Engineer: The target is a bacterial protein, E2/UBC family protein E.

Target sequence: MEIIDKQFAALQQHFPLARRTPMSNGAVLVEIPEFDLPEGWSIAKGTVIFLLPPGYPSAQPDCFWLEPGPVRLVDGGAPTASNDANPVPGGEPRGTWFSWHLQSWNPNRDNMLTYVNVIAQRLNPAR

Starting nanobody, numbered sequentially along its chain: QVQLQESGGGLVQPGGSLRLSCAASGRSFSNNAIGWFRQAPGKGREFVASISASGGSTDYTDSVKGRFTISRDNAKNTMYLQMNNLKPEDTATYYCARSFFRLPITDVEFYYHWGQGTQVTVSS

Computed backbone of the complex, before any changes:
Amino acid sequence: MEIIDKQFAALQQHFPLARRTPMSNGAVLVEIPEFDLPEGWSIAKGTVIFLLPPGYPSAQPDCFWLEPGPVRLVDGGAPTASNDANPVPGGEPRGTWFSWHLQSWNPNRDNMLTYVNVIAQRLNPAR
Amino acid sequence: QVQLQESGGGLVQPGGSLRLSCAASGRSFSNNAIGWFRQAPGKGREFVASISASGGSTDYTDSVKGRFTISRDNAKNTMYLQMNNLKPEDTATYYCARSFFRLPITDVEFYYHWGQGTQVTVSS
């Protein structure tokens, strides 16, 4: 918990509206409202949502959601490796879910900013 | 389509000065840290300077500290790099770029929109 507190404080320096919610399974839900999207998406801004798994940072984050859904490409197509029905654990779908996986994760070096950058790289370009 | 456009490059003698500008068309970059990178022929892009979204925080690579000054004017959607006491090793194509983040970041991977570059040549 202390490391999550420090990393979340660093995240809030970049995204002042970010919030976190502890979940009953030991995960922590992180939300970043007002996240600017690159061109090519059906929305200009959204809320980025991801989970810190139980055991974070030893366990790495995986996948993310983007609200409001359904998030589409500007031509109306569905984004690659996404769907609108995948729920947050113990809850309901939070917009469009993206299947996006880290290639590497070093828990002694990588942090929440590292993972937000991974999400940002998925979103640019729109696909 | 958002574009960043650099200007102000050129040929200058050692010890001279140049001022680079980076103007954004379309979407404002007032919420983003913006940086300058440079690339010499046959080399990768290296970090030069970055400035926070507010302009209140800056970072510089060691070789330019005291010679280069980054600034921004968010009302004009423009960033500047003042380069003084230029040396032959400063010769490179200079790129501006913006990140998703509000504070200075040195790693090139954290920048997603790039300008087309402006050439700076320091030669006697």

Analyst: All structures and outcomes here are computed predictions, with no binding measurements behind them.

Engineer: The first mutant is Phe101 to Tyr in the binder's CDR3 loop, where the ring rests against the target's His14, Phe15, Leu113 and Val116. Is the replacement predicted to be neutral for binding?

Analyst: No, it's predicted to be detrimental, and no reliable pose emerges. The added hydroxyl probably suits this largely nonpolar patch poorly. The starting design remains the running best.

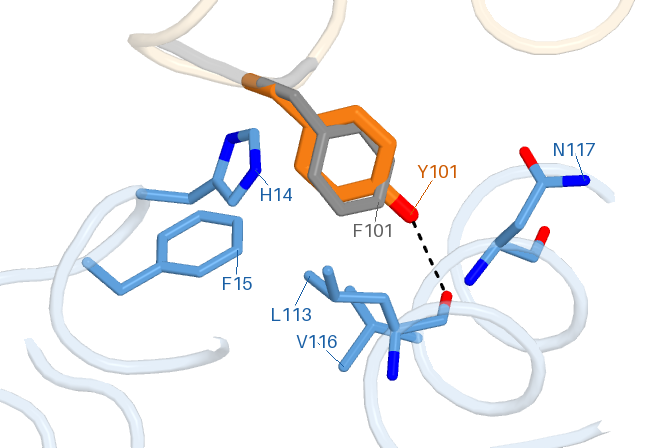
Phe101 to Tyr, with the old side chain gray, the new one orange, and target residues His14, Phe15, Leu113, Val116 and Asn117 blue. Each close-up shows one of several predicted models, with close polar atoms joined by dashes; the discussion ignores those that don't recur across predictions.

Engineer: Arg102 in CDR3 touches the target's His14 and Pro16, with a backbone hydrogen bond to His14. Could Arg102 to Asn cost the binder some of its modelled grip?

Analyst: Yes, the predicted grip loosens greatly, and the binder's placement becomes uncertain. Asn keeps the same backbone groups, so the loss may come from its shorter reach or missing charge.

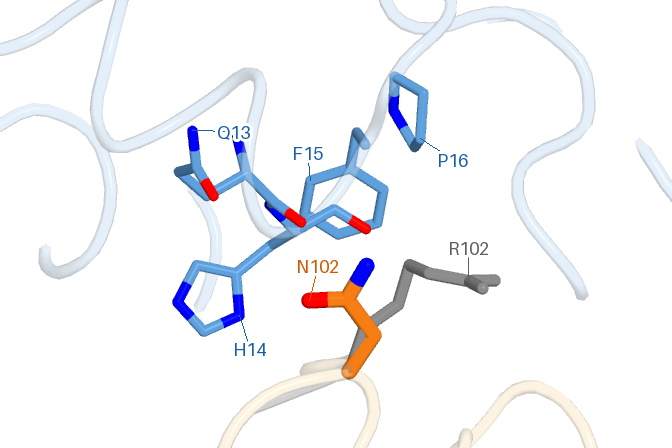
Arg102 to Asn, laid onto the earlier pose beside target residues Gln13, His14, Phe15 and Pro16.

Engineer: The binder's Leu103 lies against the target's Gln13 and His14, and its backbone also hydrogen-bonds to His14. With Leu103 to Arg, would the predicted complex be more or less stable?

Analyst: Less stable in the prediction, with no dependable pose. A long, charged side chain may cover that helix surface less snugly than compact, nonpolar Leu.

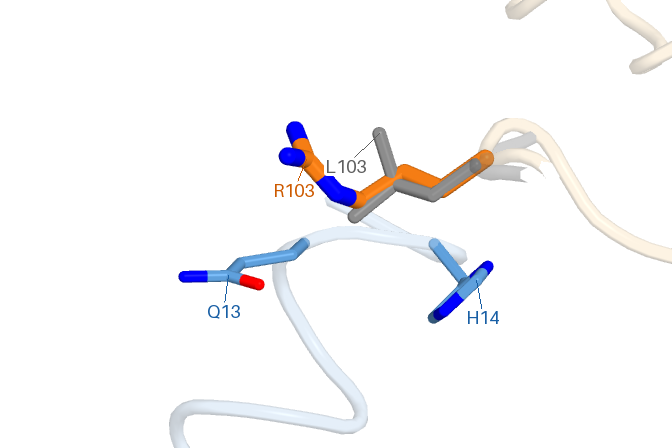
Leu103 to Arg beside target residues Gln13 and His14.

Engineer: Take Arg27 to Ser, Leu103 to Phe and Ile105 to Val together. Arg27 in CDR1 hydrogen-bonds to the target's Leu37 backbone, while Leu103 and Ile105 both touch its His14. Which is expected to bind more tightly, this mutant or the running best?

Analyst: The running best is predicted to. The mutant can't be placed reliably, and the loss can't be assigned to any single replacement.

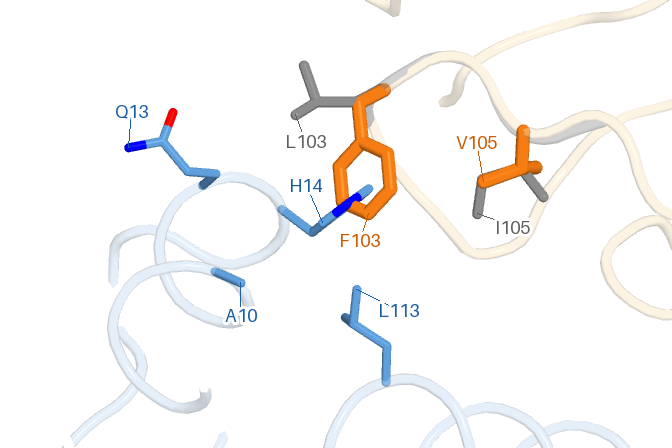
Leu103 to Phe and Ile105 to Val, laid onto the earlier pose near target residues Ala10, Gln13, His14 and Leu113.

Engineer: Now combine Arg27 to Phe, Phe101 to Tyr and Ile105 to Val, changing residues that meet the target's Leu37 backbone and the patch around its His14. Is that neutral for predicted binding?

Analyst: No, it's computed to be very detrimental, leaving the pose in doubt. Tyr101 is already unfavorable alone, and Phe27 has no side-chain hydrogen bond to offer, but the individual shares are unknown.

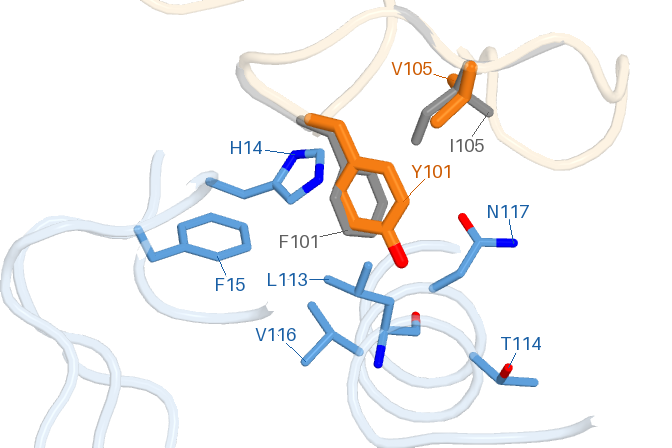
Phe101 to Tyr and Ile105 to Val, laid onto the earlier pose near target residues His14, Phe15, Leu113 and Val116.

Engineer: Asn32 in CDR1 makes no consistent contact with the target. Could Asn32 to Lys weaken the predicted grip?

Analyst: No, the modelled grip tightens. Lys32 forms a salt bridge with the target's Asp36, and the binder's Asn31 gains a hydrogen bond to the same residue. Other contacts shift: the binder's Arg27 now touches the target's Glu39, which loses its hydrogen bond to the binder's Val2. The new charge pair likely helps anchor CDR1, and Lys32 joins the running best.

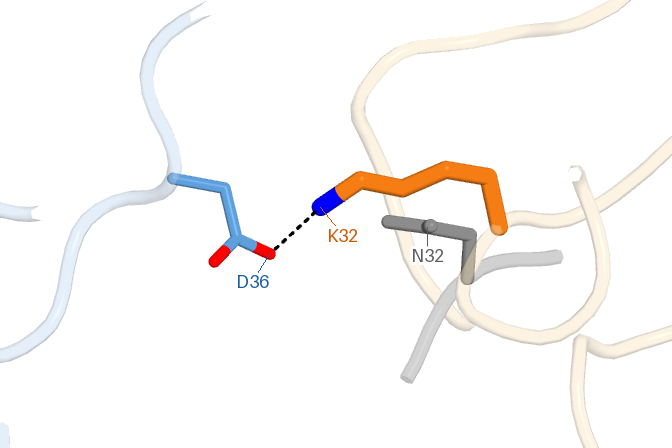
Asn32 to Lys beside target residue Asp36.

Engineer: Consider Asn31 to Leu, Leu103 to Val and Phe110 to Glu. Asn31 bonds to the target's Asp36, Leu103 meets its Gln13 and His14, and Phe110 in CDR3 covers its Leu113, Thr114 and Asn117. Would the modelled complex be more or less stable?

Analyst: Far less stable, as predicted, with no trustworthy pose. Losing a hydrogen bond, shortening a contact residue and placing a charge near the target's Leu113 could each contribute.

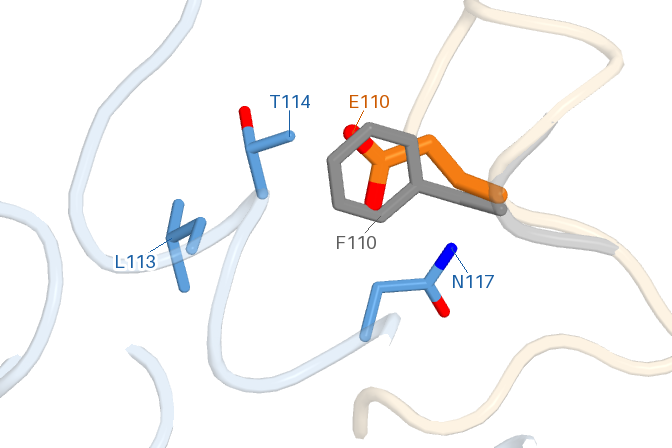
Phe110 to Glu, laid onto the earlier pose beside target residues Leu113, Thr114 and Asn117.

Engineer: Asn31 to Arg, on its own, changes that hydrogen-bond partner of the target's Asp36. Compared with the running best, which has the tighter predicted binding?

Analyst: Neither; the predictions look equivalent. Arg31 leans on Asp36 and forms a salt bridge with it, perhaps trading one polar contact for another of similar worth. Asn31 stays.

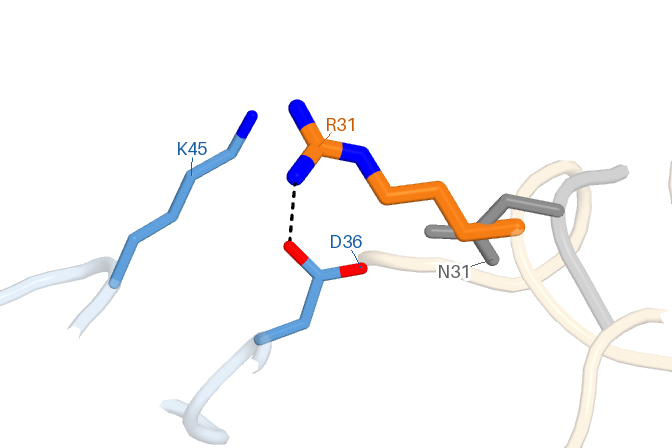
Asn31 to Arg near target residues Asp36 and Lys45.

Engineer: In the running best, Phe101 touches the target's His14, Phe15, Leu113, Val116 and Asn117. Is Phe101 to Trp expected to be neutral for binding?

Analyst: No, it's predicted to be strongly detrimental, and the binder finds no clear position. The larger double ring is probably too bulky for this site, so being aromatic seems insufficient.

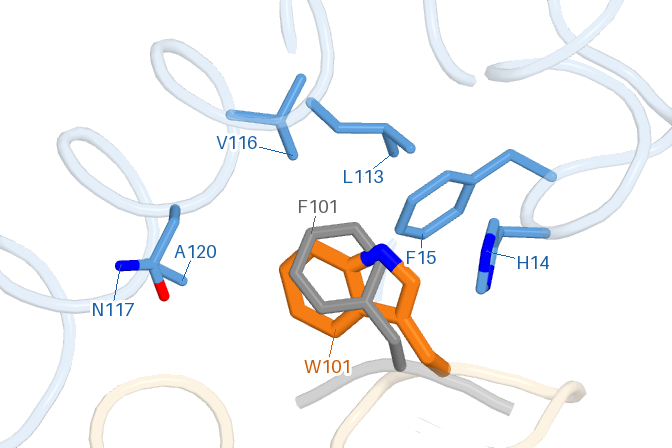
Phe101 to Trp among target residues His14, Phe15, Leu113, Val116, Asn117 and Ala120.

Engineer: Could Leu103 to Phe by itself, where Leu meets the target's Gln13 and His14, cost some of the computed grip?

Analyst: Yes, the predicted grip loosens sharply, and the pose is unresolved. With Arg also unfavorable here, Leu's size and shape may matter as much as its nonpolar character.

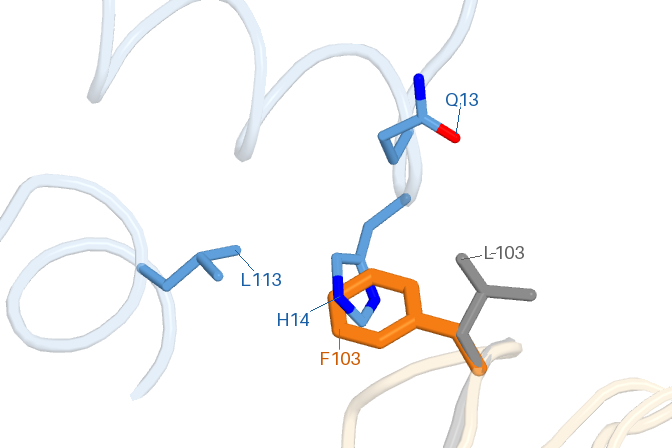
Leu103 to Phe, laid onto the earlier pose near target residues Gln13, His14 and Leu113.

Engineer: Phe100 in CDR3 sits against the target's Ala120, Gln121 and Asn124. If Phe100 to Val went in, would the predicted complex be more or less stable?

Analyst: Much less stable in the model. Val100 only grazes the target's Phe15, Phe35 and Asp36, and the binder shifts. Its Arg98 gains a salt bridge to Asp36, but its Asn31 loses the hydrogen bond there, and its Phe101 leaves the target's Asn117. In this design, the large ring seems to help hold the orientation.

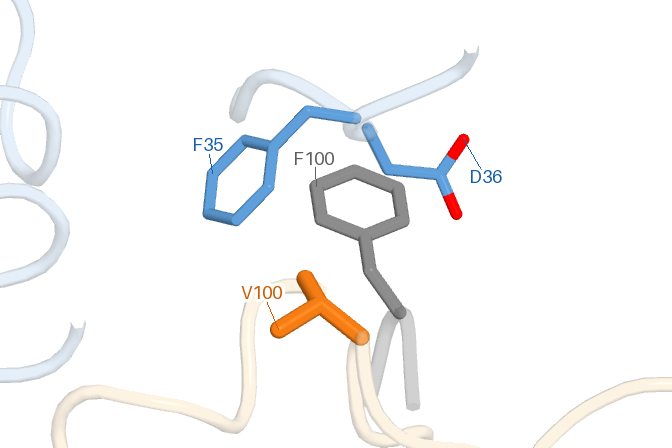
Phe100 to Val, with the old binder laid onto the new pose near target residues Phe35 and Asp36.

Engineer: Val108 in CDR3 has no lasting target contact. Compare Val108 to Ile with the running best: which is predicted to bind more tightly?

Analyst: The running best, by a wide predicted margin. The mutant has no reliable placement, and the contacts don't explain why.

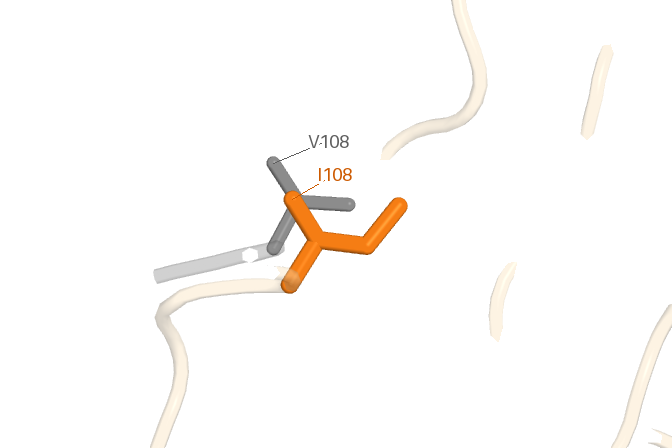
Val108 to Ile, with no target residue close enough to be drawn.

Engineer: Suppose Val108 to Ile comes with Asn31 to Arg and Ile34 to Thr in CDR1. Of the old residues, only Asn31 steadily touches the target, at Asp36. Is this combination neutral for modelled binding?

Analyst: Yes, it's predicted to be about neutral. Arg31 makes a salt bridge with Asp36, while Thr34 and Ile108 make no regular target contact. Ile108 is tolerated in this company, for reasons the contacts don't reveal. The running best is unchanged.

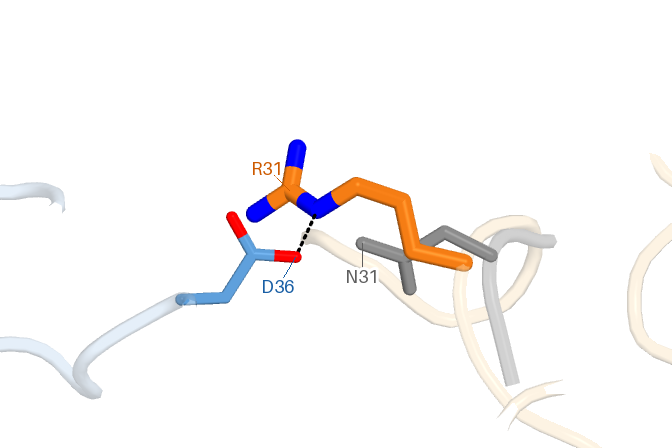
Asn31 to Arg beside target residue Asp36.

Engineer: Now put Asn31 to Arg with Glu109 to Ser and Tyr112 to Ile, the latter two in CDR3. Asn31 bonds to the target's Asp36, Glu109's backbone bonds to its Asn117, and Tyr112 has no consistent contact in the running best. Could these cost some predicted grip?

Analyst: No, the computed grip tightens, and all three are carried forward. Arg31 pairs with the target's Asp36 and hydrogen-bonds to its Glu34 backbone, though it sits near the like charge of its Lys45. Ser109 keeps the backbone bond, and Ile112 settles against the target's Gln121 and Asn124.

Nearby, the binder's His113 reaches Asn124, while its Phe100 leaves that residue and gains the target's Phe35 and Asp36. Arg31 alone looks neutral, so the new CDR3 packing may contribute, but neither CDR3 replacement is isolated.

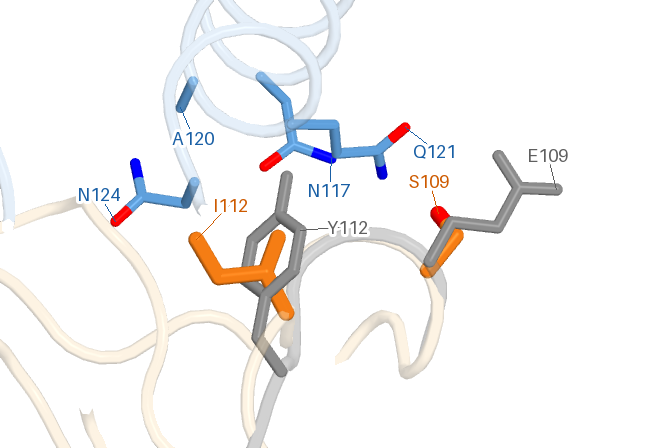
Tyr112 to Ile and Glu109 to Ser near target residues Asn117, Ala120, Gln121 and Asn124.

Engineer: What about Arg31 to Gln, Phe100 to His and Phe101 to Glu? Arg31 pairs with the target's Asp36, Phe100 touches its Phe15, Phe35, Asp36 and Ala120, and Phe101 occupies the patch around its Leu113. Would the computed complex be more or less stable?

Analyst: It's predicted to be far less stable, with no credible pose. Giving up a salt bridge while putting polar and charged groups against nonpolar surface is a plausible cause, though the effects can't be separated.

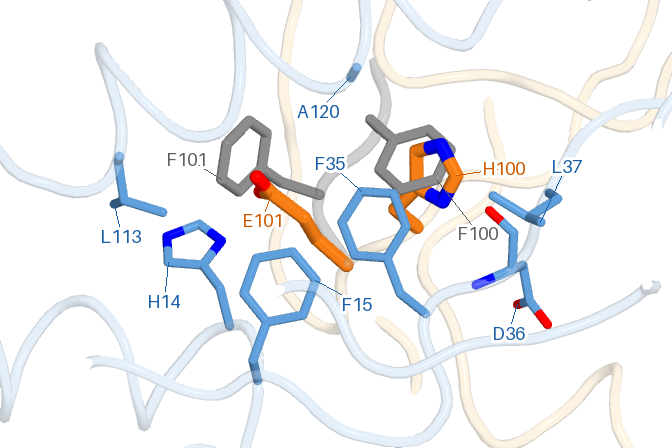
Phe100 to His and Phe101 to Glu near target residues His14, Phe15, Phe35, Asp36, Leu113 and Ala120.

Engineer: Phe101 still meets the target's His14, Phe15, Leu113, Val116 and Asn117. Between Phe101 to Leu and the running best, which is expected to bind more tightly?

Analyst: The prediction favors the running best. Leu101 keeps only His14 and Phe15, the pose moves, and the binder's Arg31 loses its salt bridge to the target's Asp36. Leu seems too small to span a patch where Trp looks too large and Tyr too polar or long.

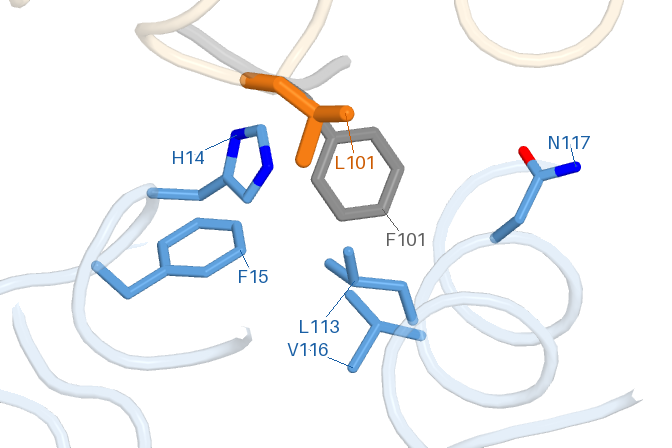
Phe101 to Leu among target residues His14, Phe15, Leu113, Val116 and Asn117.

Engineer: Take Phe100 to Val in the current running best, where the ring touches the target's Phe15, Phe35, Asp36 and Ala120. Is it neutral as far as predicted binding goes?

Analyst: No, it's predicted to be beneficial, and Val100 is kept. It touches just Ala120, which the binder's Ile112 now also reaches. The binder's Arg31 lies less closely against Asp36 but retains the salt bridge. The same replacement is strongly unfavorable without Arg31, Ser109 and Ile112, so these may together hold the pose well enough for a smaller residue to fit.

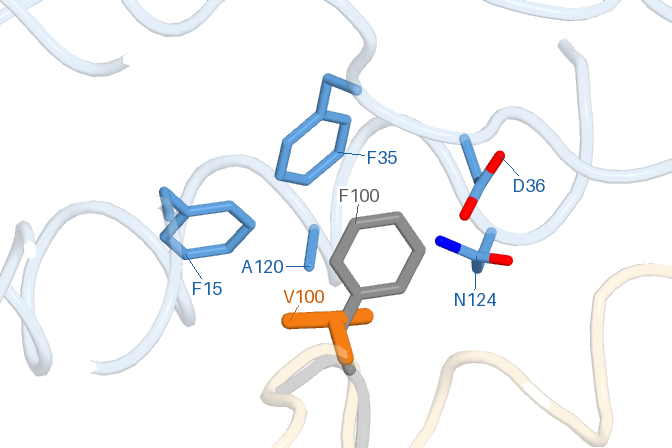
Phe100 to Val near target residues Phe15, Phe35, Asp36, Ala120 and Asn124.

Engineer: Which design is best overall?

Analyst: The one carrying Asn31 to Arg, Asn32 to Lys, Phe100 to Val, Glu109 to Ser and Tyr112 to Ile. It is predicted to bind far better than the start, with a confidently modelled interface.

Final sequence: QVQLQESGGGLVQPGGSLRLSCAASGRSFSRKAIGWFRQAPGKGREFVASISASGGSTDYTDSVKGRFTISRDNAKNTMYLQMNNLKPEDTATYYCARSVFRLPITDVSFYIHWGQGTQVTVSS

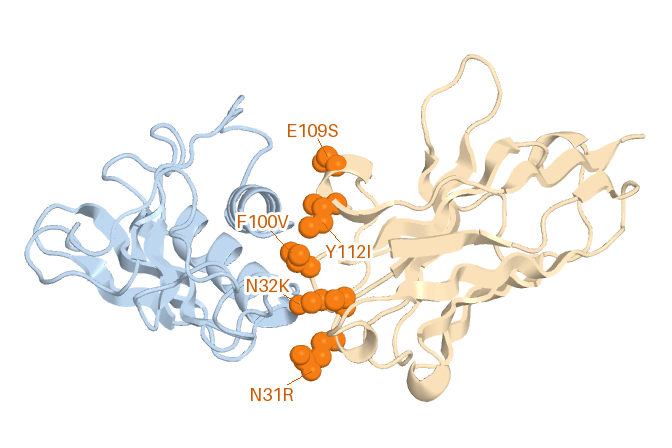
The whole final complex, with the target pale blue, the binder pale orange and the side chains that differ from the start as orange spheres.

Engineer: What does this target want from a binder?

Analyst: The predictions favor a closely fitted CDR3 against the target's helices. That means Phe at binder position 101, spanning the target's His14, Phe15, Leu113, Val116 and Asn117, with the binder's Arg102 and Leu103 around its Gln13 and His14. The binder's Ile105 and Phe110 extend this surface, though neither is varied alone, and position 109 bonds through its backbone.

In CDR1, they favor positive charge facing the target's Asp36, most clearly Lys32, while the binder's Arg27 bonds to the target's loop backbone at Leu37 and Pro38. Near the target's Ala120 they favor branched, nonpolar Val100 and Ile112, but Val100 helps only in the design that also has Arg31, Ser109 and Ile112.

They argue against larger, smaller or more polar residues at binder position 101, Asn at 102, and Arg or Phe at 103. At positions 100 and 108 the predicted effect depends on the rest of the binder, so a replacement there is best judged in the design that will carry it.